The target is an archaeal NusB/RsmB/TIM44 domain-containing protein, or possibly one domain of it.

Target sequence: MNDEDLVRILTNAGLAQFGDSLLNFAYSIALTETTGRPRGTKVQDKILADAAARAGLRKRLPRRVGRGDVANSLEALLGHVWLQKMITLEEIVSCLRLESPDHSKNFSILAEVALSKLRKQS

Starting nanobody, numbered sequentially along the chain: QVQLQESGGGLVQAGGSLRLSCAASGTISSIDFLGWYRQAPGKERELVAGIVTGTVIVYADSVKSRFTISRDNAKNTVYLQMNSLKPEDTAVYYCAAMRFTRTGDDYWGQGTQVTVSS

Folding the sequences together gives this model.
């Protein structure tokens, strides 16, 4: 996968919208299993944007994007990789549990895993 | 079924170095995470360093640049080189192996004590 294709993924609104649902679901699963009680929640844009920056996605985006656009890039990345069958829901949920309680770190690890899978395919 | 055998812990003065080893055996070809956690008295177990999906290396912020994780594929062994040790690094260090599956198979070593004196 070349850099232009990656930027198209990271800036794709449809992939970000899908990835938002995917990551909120996966995060809710992780919390439900951790607490033993049903939990439904939404990941804050701040957490996703920080994770995206830690994983180097911010540097791949157009200049003058906002925090929401940075968060969307991580959502779009995971949405794409999941739709391409490169990652399973179980892998996503497991990454979200690697470090207690630093959720931004776990999402950054997940983003790096997704990028690694794309590099192997291209 | 994965078995983990740890070695290398001990007592060391601040500023010193230690090298931890963890030999993995069994069904290791399906392991998605292999690395190190630590637990200090009265604290929760925390991630120190790991290799995720065989390629992504992660470190806790508190040990970045001082600790290095590596592995020897021929011996199925993961190492943690710990340099510039500080008293706050004192903990029991656990080798961990995890499968990212629905059953959530996690395997832990017995732990090795690292004590850093001032």
């Amino acid at each position: 996968m070349n850099d232009e294709d990656l930027v198209r993924i990271l800036t794709n609104a449809g992939l970000a919208q899908f990835g938002d649902s995917l990551l909120n679901f996966a995060y809710s699963i992780a919390l439900t299993e951790t607490t033993g009680r049903p939990r439904g929640t939404k990941v804050q844009d701040k957490i996703l944007a920080d994770a995206a920056a830690r994983a180097g996605l911010r540097k791949r985006l157009p200049r003058r994007v906002g925090r929401g656009d940075v968060a969307n890039s991580l959502e779009a990345l995971l949405g794409h990789v999941w739709l391409q069958k490169m990652i399973t829901l179980e892998e996503i949920v497991s990454c979200l549990r690697l470090e207690s309680p630093d959720h931004s770190k776990n999402f950054s690890i997940l983003a790096e895993v997704a990028l690694s899978k794309l590099r192997k395919q291209s | 079924q994965v078995q983990l055998q740890e070695s290398g812990g001990g007592l060391v003065q601040a500023g010193g170095s230690l090298r931890l080893s963890c030999a993995a055996s069994g069904t290791i070809s399906s392991i998605d995470f292999l690395g190190w956690y630590r637990q200090a008295p009265g604290k929760e177990r925390e991630l120190v360093a790991g290799i995720v999906t065989g390629t992504v290396i992660v470190y806790a912020d508190s040990v970045k640049s001082r600790f290095t994780i590596s592995r020897d594929n021929a011996k199925n062994t993961v190492y943690l080189q710990m340099n510039s040790l500080k008293p706050e690094d004192t903990a029991v260090y656990y080798c961990a192996a995890m499968r990212f599956t629905r059953t959530g198979d996690d395997y832990w070593g017995q732990g090795t004590q690292v004590t850093v004196s001032s």

All structures here are computed, and each mutation's effect on binding is judged from those models rather than measured.

## Step 1: Phe33Tyr and Val56Ile

Problem: The binder's Phe33 (CDR1) rests on target Leu98, and its Val56 (CDR2) on target Glu112 and Val113. What happens when Phe33Tyr adds a hydroxyl and Val56Ile adds a carbon?

Solution: The pair is predicted to be very harmful, and no reliable pose emerges. Either site may be too snug for additions. The starting design remains the reference, the best design so far.

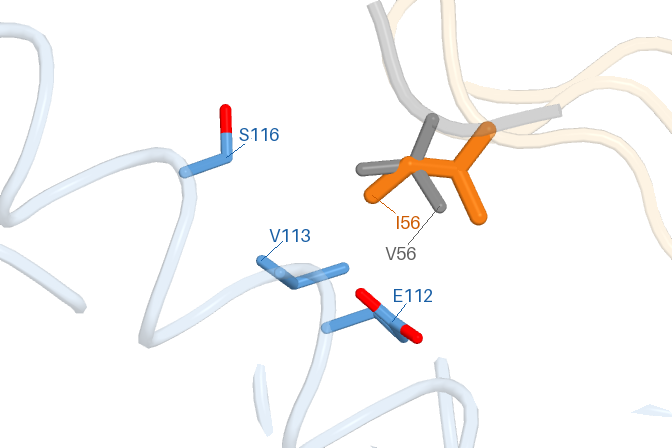
Val56Ile near target Glu112, Val113 and Ser116, with the old side chain gray, the new one orange and target residues blue. Throughout, dashed lines are the polar contacts of just the one model drawn; some don't hold up in repeat predictions, and the text doesn't count them.

## Step 2: Met98Lys and Arg102Val

Problem: In the binder's CDR3, Met98 grazes target Leu98 and Arg102 grazes target Glu90. How do Met98Lys and Arg102Val fare?

Solution: Together they are predicted to be helpful, and both enter the reference. Lys98 now packs against target Leu98, and Val102 against Glu90. Closer packing at either site could explain the gain.

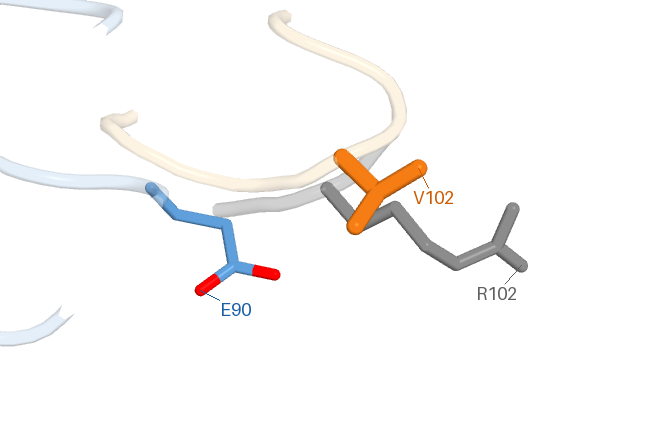
Arg102Val beside target Glu90.

## Step 3: Thr55Tyr and Val56Tyr

Problem: The binder's Thr55 hydrogen-bonds to target Ser116, next to Val56's contact with Glu112 and Val113. What do Thr55Tyr and Val56Tyr do to this part of CDR2?

Solution: They are predicted to be severely harmful and are dropped. The model finds no convincing pose, perhaps because two rings crowd the target helix.

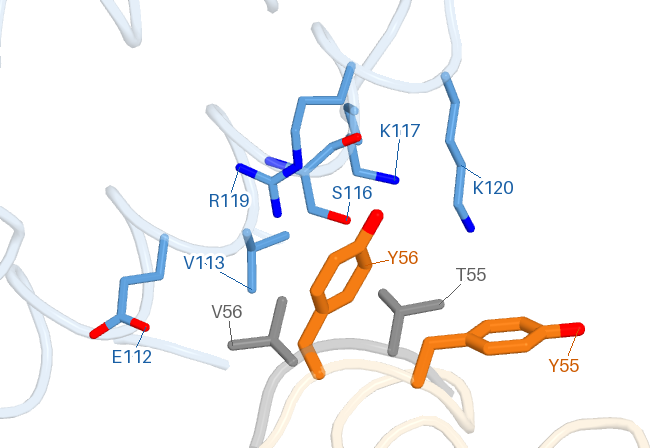
Thr55Tyr and Val56Tyr laid onto the earlier pose, near target Glu112, Val113, Ser116 and Lys120.

## Step 4: Thr101Tyr

Problem: Thr101, in the binder's CDR3, only brushes target Glu90 and Ser94. What is the effect of Thr101Tyr?

Solution: This mutation alone is predicted to be very harmful, so threonine stays. The pose becomes uncertain, suggesting that light contact need not mean spare room.

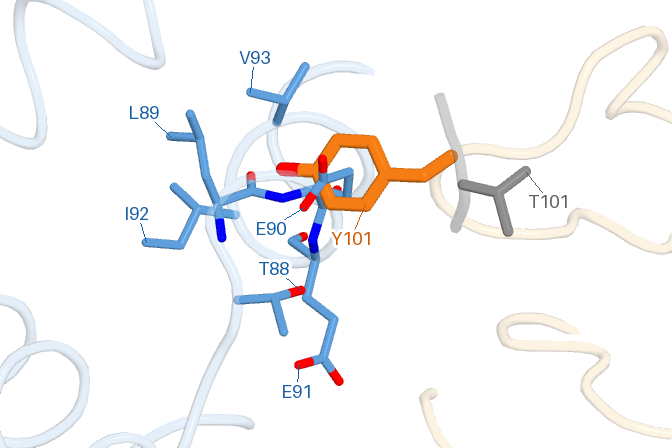
Thr101Tyr laid onto the earlier pose, near target Leu89, Glu90 and Glu91.

## Step 5: Ile31Phe and Asp105Lys

Problem: Neither the binder's Ile31 (CDR1) nor its Asp105 (CDR3) touches the target steadily. What comes of Ile31Phe and Asp105Lys?

Solution: The combination is predicted to be helpful and becomes the reference. The contacts do not explain why. Neither new residue makes steady contact, while binder Lys98 loosens from target Leu98 and binder Leu47 loses a backbone hydrogen bond to Glu99.

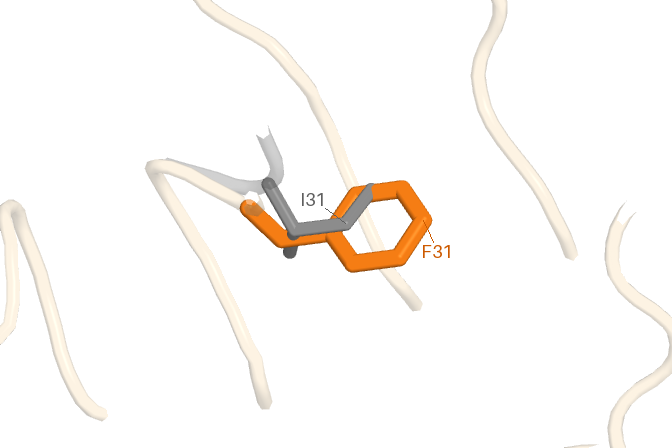
Ile31Phe, with no target residue close enough to draw.

## Step 6: Lys98Met

Problem: The binder's Lys98 now barely reaches target Leu98. What if Lys98Met restores the original residue?

Solution: Reverting is predicted to be highly harmful, leaving no dependable pose. Lysine stays. Its slight contact cannot explain this, though its positive charge may suit the acidic residues on this target face.

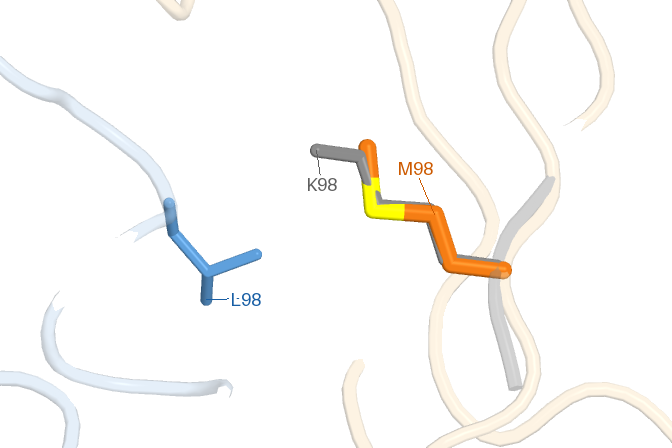
Lys98Met laid onto the earlier pose, beside target Leu98.

## Step 7: Val56Ile, Phe100Ile and Thr101Leu

Problem: The binder's Phe100 (CDR3) lies across target Glu91, Ser94 and Leu98. Its Val56 contacts Glu112 and Val113, and Thr101 skims Glu90. How does the design respond to Val56Ile, Phe100Ile and Thr101Leu?

Solution: The trio is predicted to be very harmful and is discarded. No trustworthy pose remains. Losing the broad aromatic ring is a plausible cause, but the other two mutations may contribute.

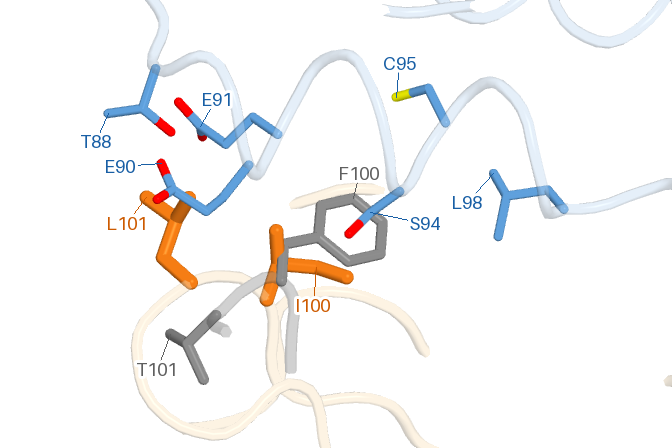
Phe100Ile and Thr101Leu laid onto the earlier pose, near target Glu90, Glu91, Ser94 and Leu98.

## Step 8: Ser30Ile, Gly54Glu and Thr55Val

Problem: The binder's Ser30 (CDR1) and Gly54 (CDR2) have no steady partners, while Thr55 bonds to target Ser116. What follows from Ser30Ile, Gly54Glu and Thr55Val?

Solution: The set is predicted to be harmful, and the reference stands. Ile30 and Glu54 find no steady partners either, and Val55, lacking a hydroxyl, merely grazes Ser116. Binder Val52 gains packing on target Leu98, but binder Asp61 loses a salt bridge to target Arg54. The lost polar contacts may both matter.

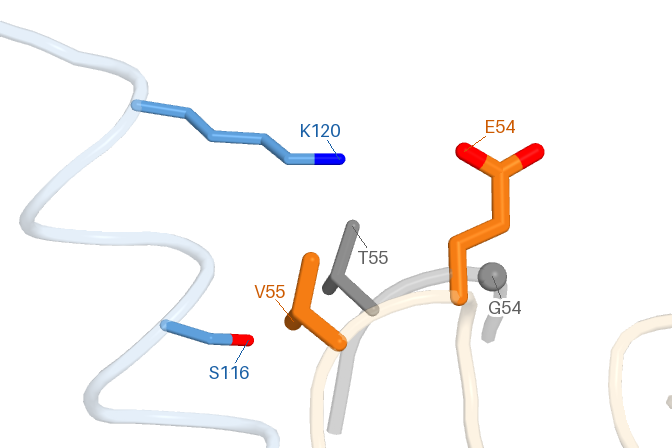
Thr55Val and Gly54Glu near target Ser116 and Lys120.

## Step 9: Phe100Tyr and Val102Ser

Problem: The binder's Phe100 covers target Glu91, Ser94 and Leu98, and its Val102 leans on Glu90. What changes when Phe100Tyr and Val102Ser give each site a hydroxyl?

Solution: The result is predicted to be strongly harmful, and neither is kept. The binder docks differently: Tyr100 meets target Asn106 and Ile109 and makes a backbone hydrogen bond with target Ser100, while Ser102 meets target Asp102. The original site may favor nonpolar side chains.

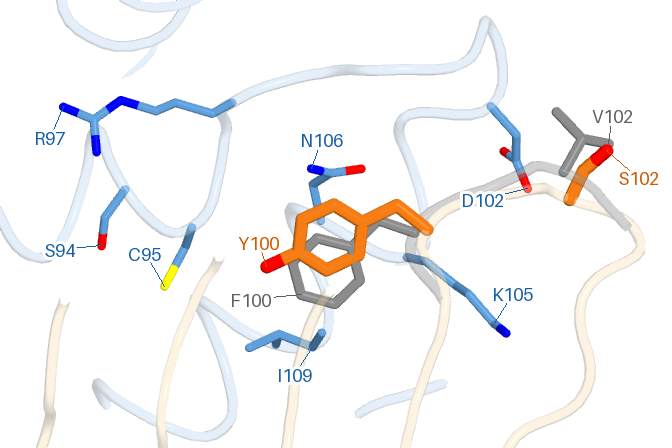
Phe100Tyr and Val102Ser near target Asp102, Asn106 and Ile109, with the old binder laid onto the new pose.

## Step 10: Thr101Ile

Problem: The binder's Thr101 lightly touches target Glu90. How does Thr101Ile, similarly branched but larger and nonpolar, compare?

Solution: Isoleucine is predicted to be harmful and is rejected. It touches Glu90 just as lightly, so the contacts offer no explanation. The loop may prefer a small polar residue.

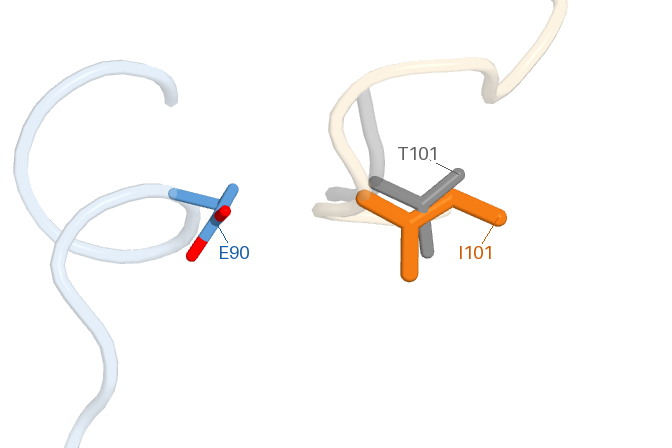
Thr101Ile beside target Glu90.

## Step 11: Thr53Ser, Ile57Val and Val102Phe

Problem: In the binder's CDR2, Thr53 packs against target Val113 and Ile57 brushes Glu112. Its Val102 sits on Glu90. What do Thr53Ser, Ile57Val and Val102Phe do together?

Solution: The three are predicted to be helpful and join the reference. Phe102 spreads over target Leu89, Glu90 and Val93. Ser53 skims Glu91, Val113 and Lys120, Val57 still brushes Glu112, and binder Leu47 regains its bond to Glu99. The ring's wider hydrophobic contact is a likely contributor, though it is not tested alone.

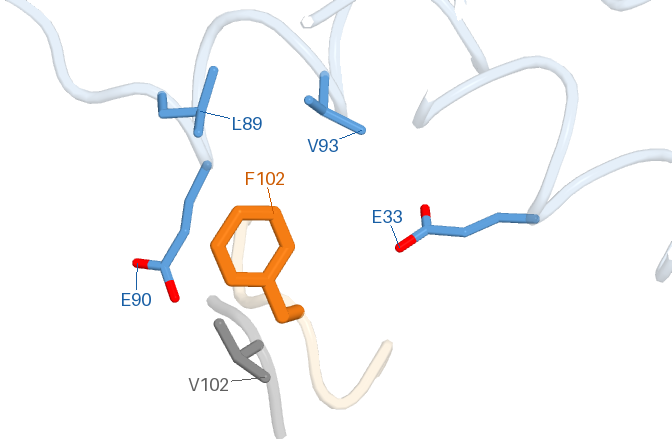
Val102Phe among target Glu33, Leu89, Glu90 and Val93.

## Step 12: Thr55Glu and Lys98Trp

Problem: The binder's Thr55 bonds to target Ser116, and its Lys98 grazes target Leu98. How do Thr55Glu and Lys98Trp perform?

Solution: They are predicted to be very harmful and are left behind. Glu55 keeps the bond and adds a salt bridge to target Lys120, and binder Ser53 bonds to Glu91. However, Trp98 only grazes target Leu98, and binder Phe100 loses contact with Cys95. Removing the lysine may outweigh the added bonds.

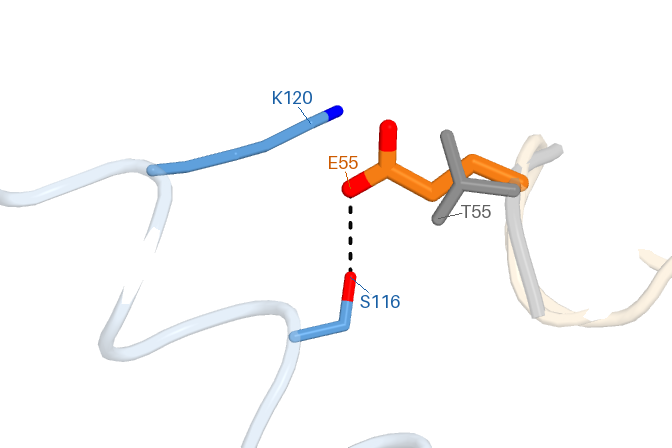
Thr55Glu with target Ser116 and Lys120.

## Step 13: Thr55Gln and Lys98Ile

Problem: With the same binder residues against target Ser116 and Leu98, what about Thr55Gln and Lys98Ile?

Solution: This pairing is also predicted to be very harmful, so the reference holds. Gln55 bonds to Ser116 and reaches target Gln121, while Ile98 hardly touches target Leu98. In the binder framework, Tyr37 shifts its hydrogen bond from target Leu98 to Glu99, and Leu47 loses its own. Binder Asp32 also nears the like-charged Glu91. The missing lysine is again a suspect.

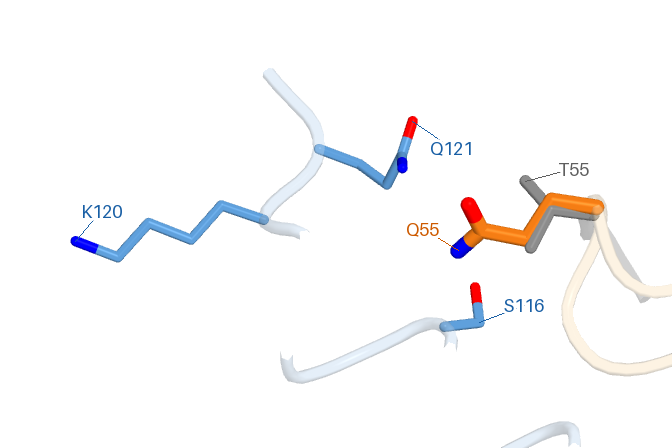
Thr55Gln with target Ser116, Lys120 and Gln121.

## Step 14: Thr55Tyr and Thr101Arg

Problem: The binder's Thr55 bonds to target Ser116, and Thr101 brushes Glu90 and Ser94. Where do Thr55Tyr and Thr101Arg lead?

Solution: Enlarging both is predicted to be severely harmful, and the threonines stay. Tyr55 retains the bond and packs against Ser116 and Lys120, while Arg101 remains a glancing contact. These contacts do not account for the loss, but position 101 has already resisted larger residues.

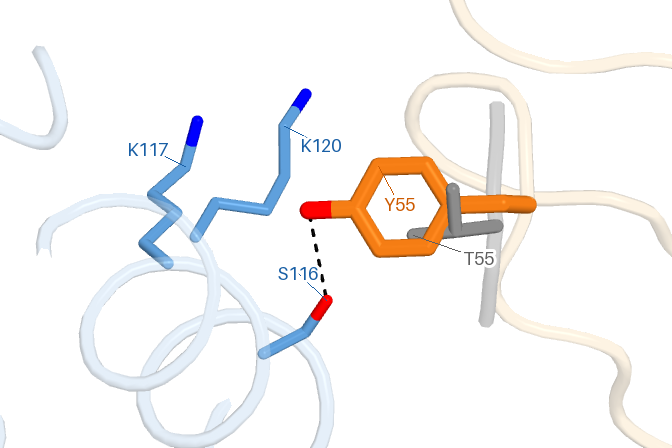
Thr55Tyr with target Ser116, Lys117 and Lys120.

## Step 15: Ser53Met

Problem: The binder's Ser53 makes only faint contact with target Glu91, Val113 and Lys120. What does Ser53Met bring?

Solution: Methionine is predicted to be helpful and enters the reference. It packs against Glu91, probably because its long, flexible chain spans a gap that serine cannot. The gain comes despite binder Asp32 approaching that same negative residue.

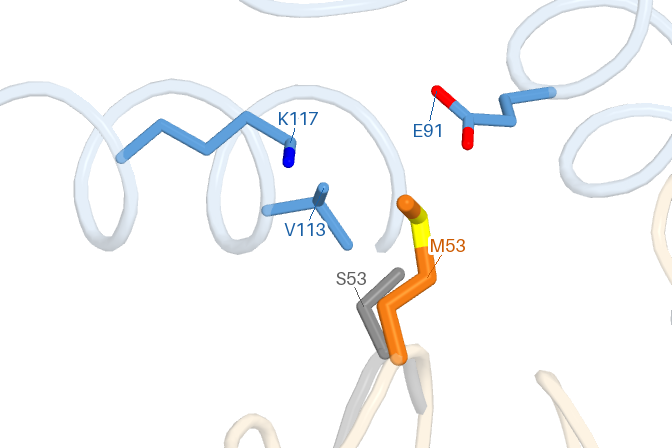
Ser53Met near target Glu91, Val113 and Lys117.

## Step 16: Phe33Trp and Met53Tyr

Problem: The binder's Phe33 rests on target Leu98, and Met53 on Glu91. What happens with Phe33Trp and Met53Tyr?

Solution: The bulkier pair is predicted to be very harmful and is set aside. Trp33 adds contact with target Ile109, Tyr53 hydrogen-bonds to Glu91, and binder Lys98 bonds to target Arg97's backbone. Two like-charge encounters ease, but binder Leu47 loses its bond to Glu99. The contacts hardly explain so large a loss, though rigid rings may strain the fit.

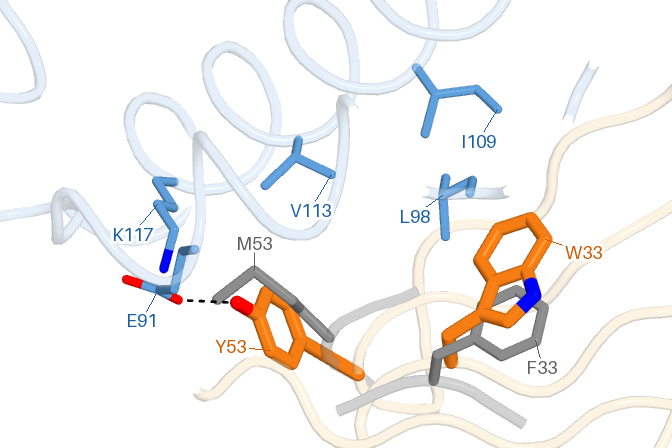
Phe33Trp and Met53Tyr near target Glu91, Leu98, Ile109 and Val113.

## Step 17: Phe100Asn

Problem: The binder's Phe100 spans target Glu91, Ser94, Cys95 and Leu98. What is the effect of Phe100Asn?

Solution: Asparagine is predicted to be highly harmful, so phenylalanine stays. Asn100 packs only against Glu90, and binder Leu47 and Phe102 lose backbone hydrogen bonds. New contacts from binder Asp32 to Ser94 and Met53 to Val113 apparently cannot replace the ring's broad packing.

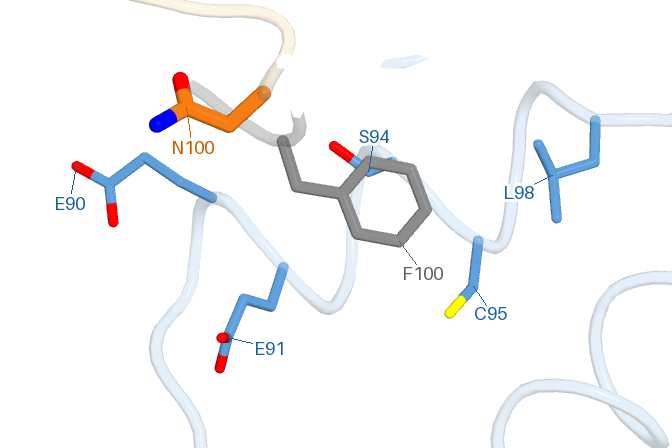
Phe100Asn near target Glu90, Glu91, Ser94, Cys95 and Leu98.

## What this target wants

The best design comes from step 15. It is predicted to bind far better than the start, with a confidently modelled interface, and carries Ile31Phe, Thr53Met, Ile57Val, Met98Lys, Arg102Phe and Asp105Lys.

Final sequence: QVQLQESGGGLVQAGGSLRLSCAASGTISSFDFLGWYRQAPGKERELVAGIVMGTVVVYADSVKSRFTISRDNAKNTVYLQMNSLKPEDTAVYYCAAKRFTFTGKDYWGQGTQVTVSS

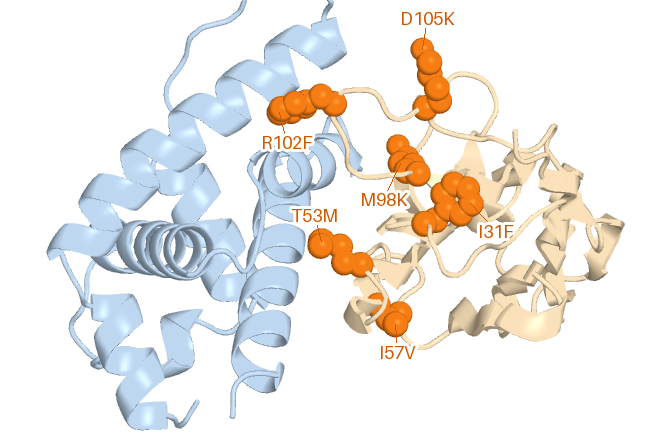
The final complex, with the target pale blue, the binder pale orange and side chains that differ from the start shown as orange spheres.

The predictions favor hydrophobic coverage of two target helices. On one, binder Phe100 spans Glu91 to Leu98, Phe102 covers Leu89, Glu90 and Val93, Phe33 meets Leu98, and flexible Met53 reaches Glu91. On the other, the binder's compact Val52, Val56 and Val58 cover Ile109, Glu112 and Val113.

Polar contacts complete the modelled interface. Binder Thr55 bonds to target Ser116, Tyr37 to Leu98, Leu47 to Glu99 and Tyr59 to Lys105, while Asp61 forms a salt bridge with target Arg54. The models also favor binder Lys98 and a small Thr101, although neither makes much contact.

The predictions argue most directly against replacing the binder's Phe100 or Lys98, or enlarging Thr101. Changes at binder positions 33, 55 and 56 also fare poorly, though only combinations are tested. Extra hydrogen bonds or salt bridges do not by themselves make a better predicted binder here.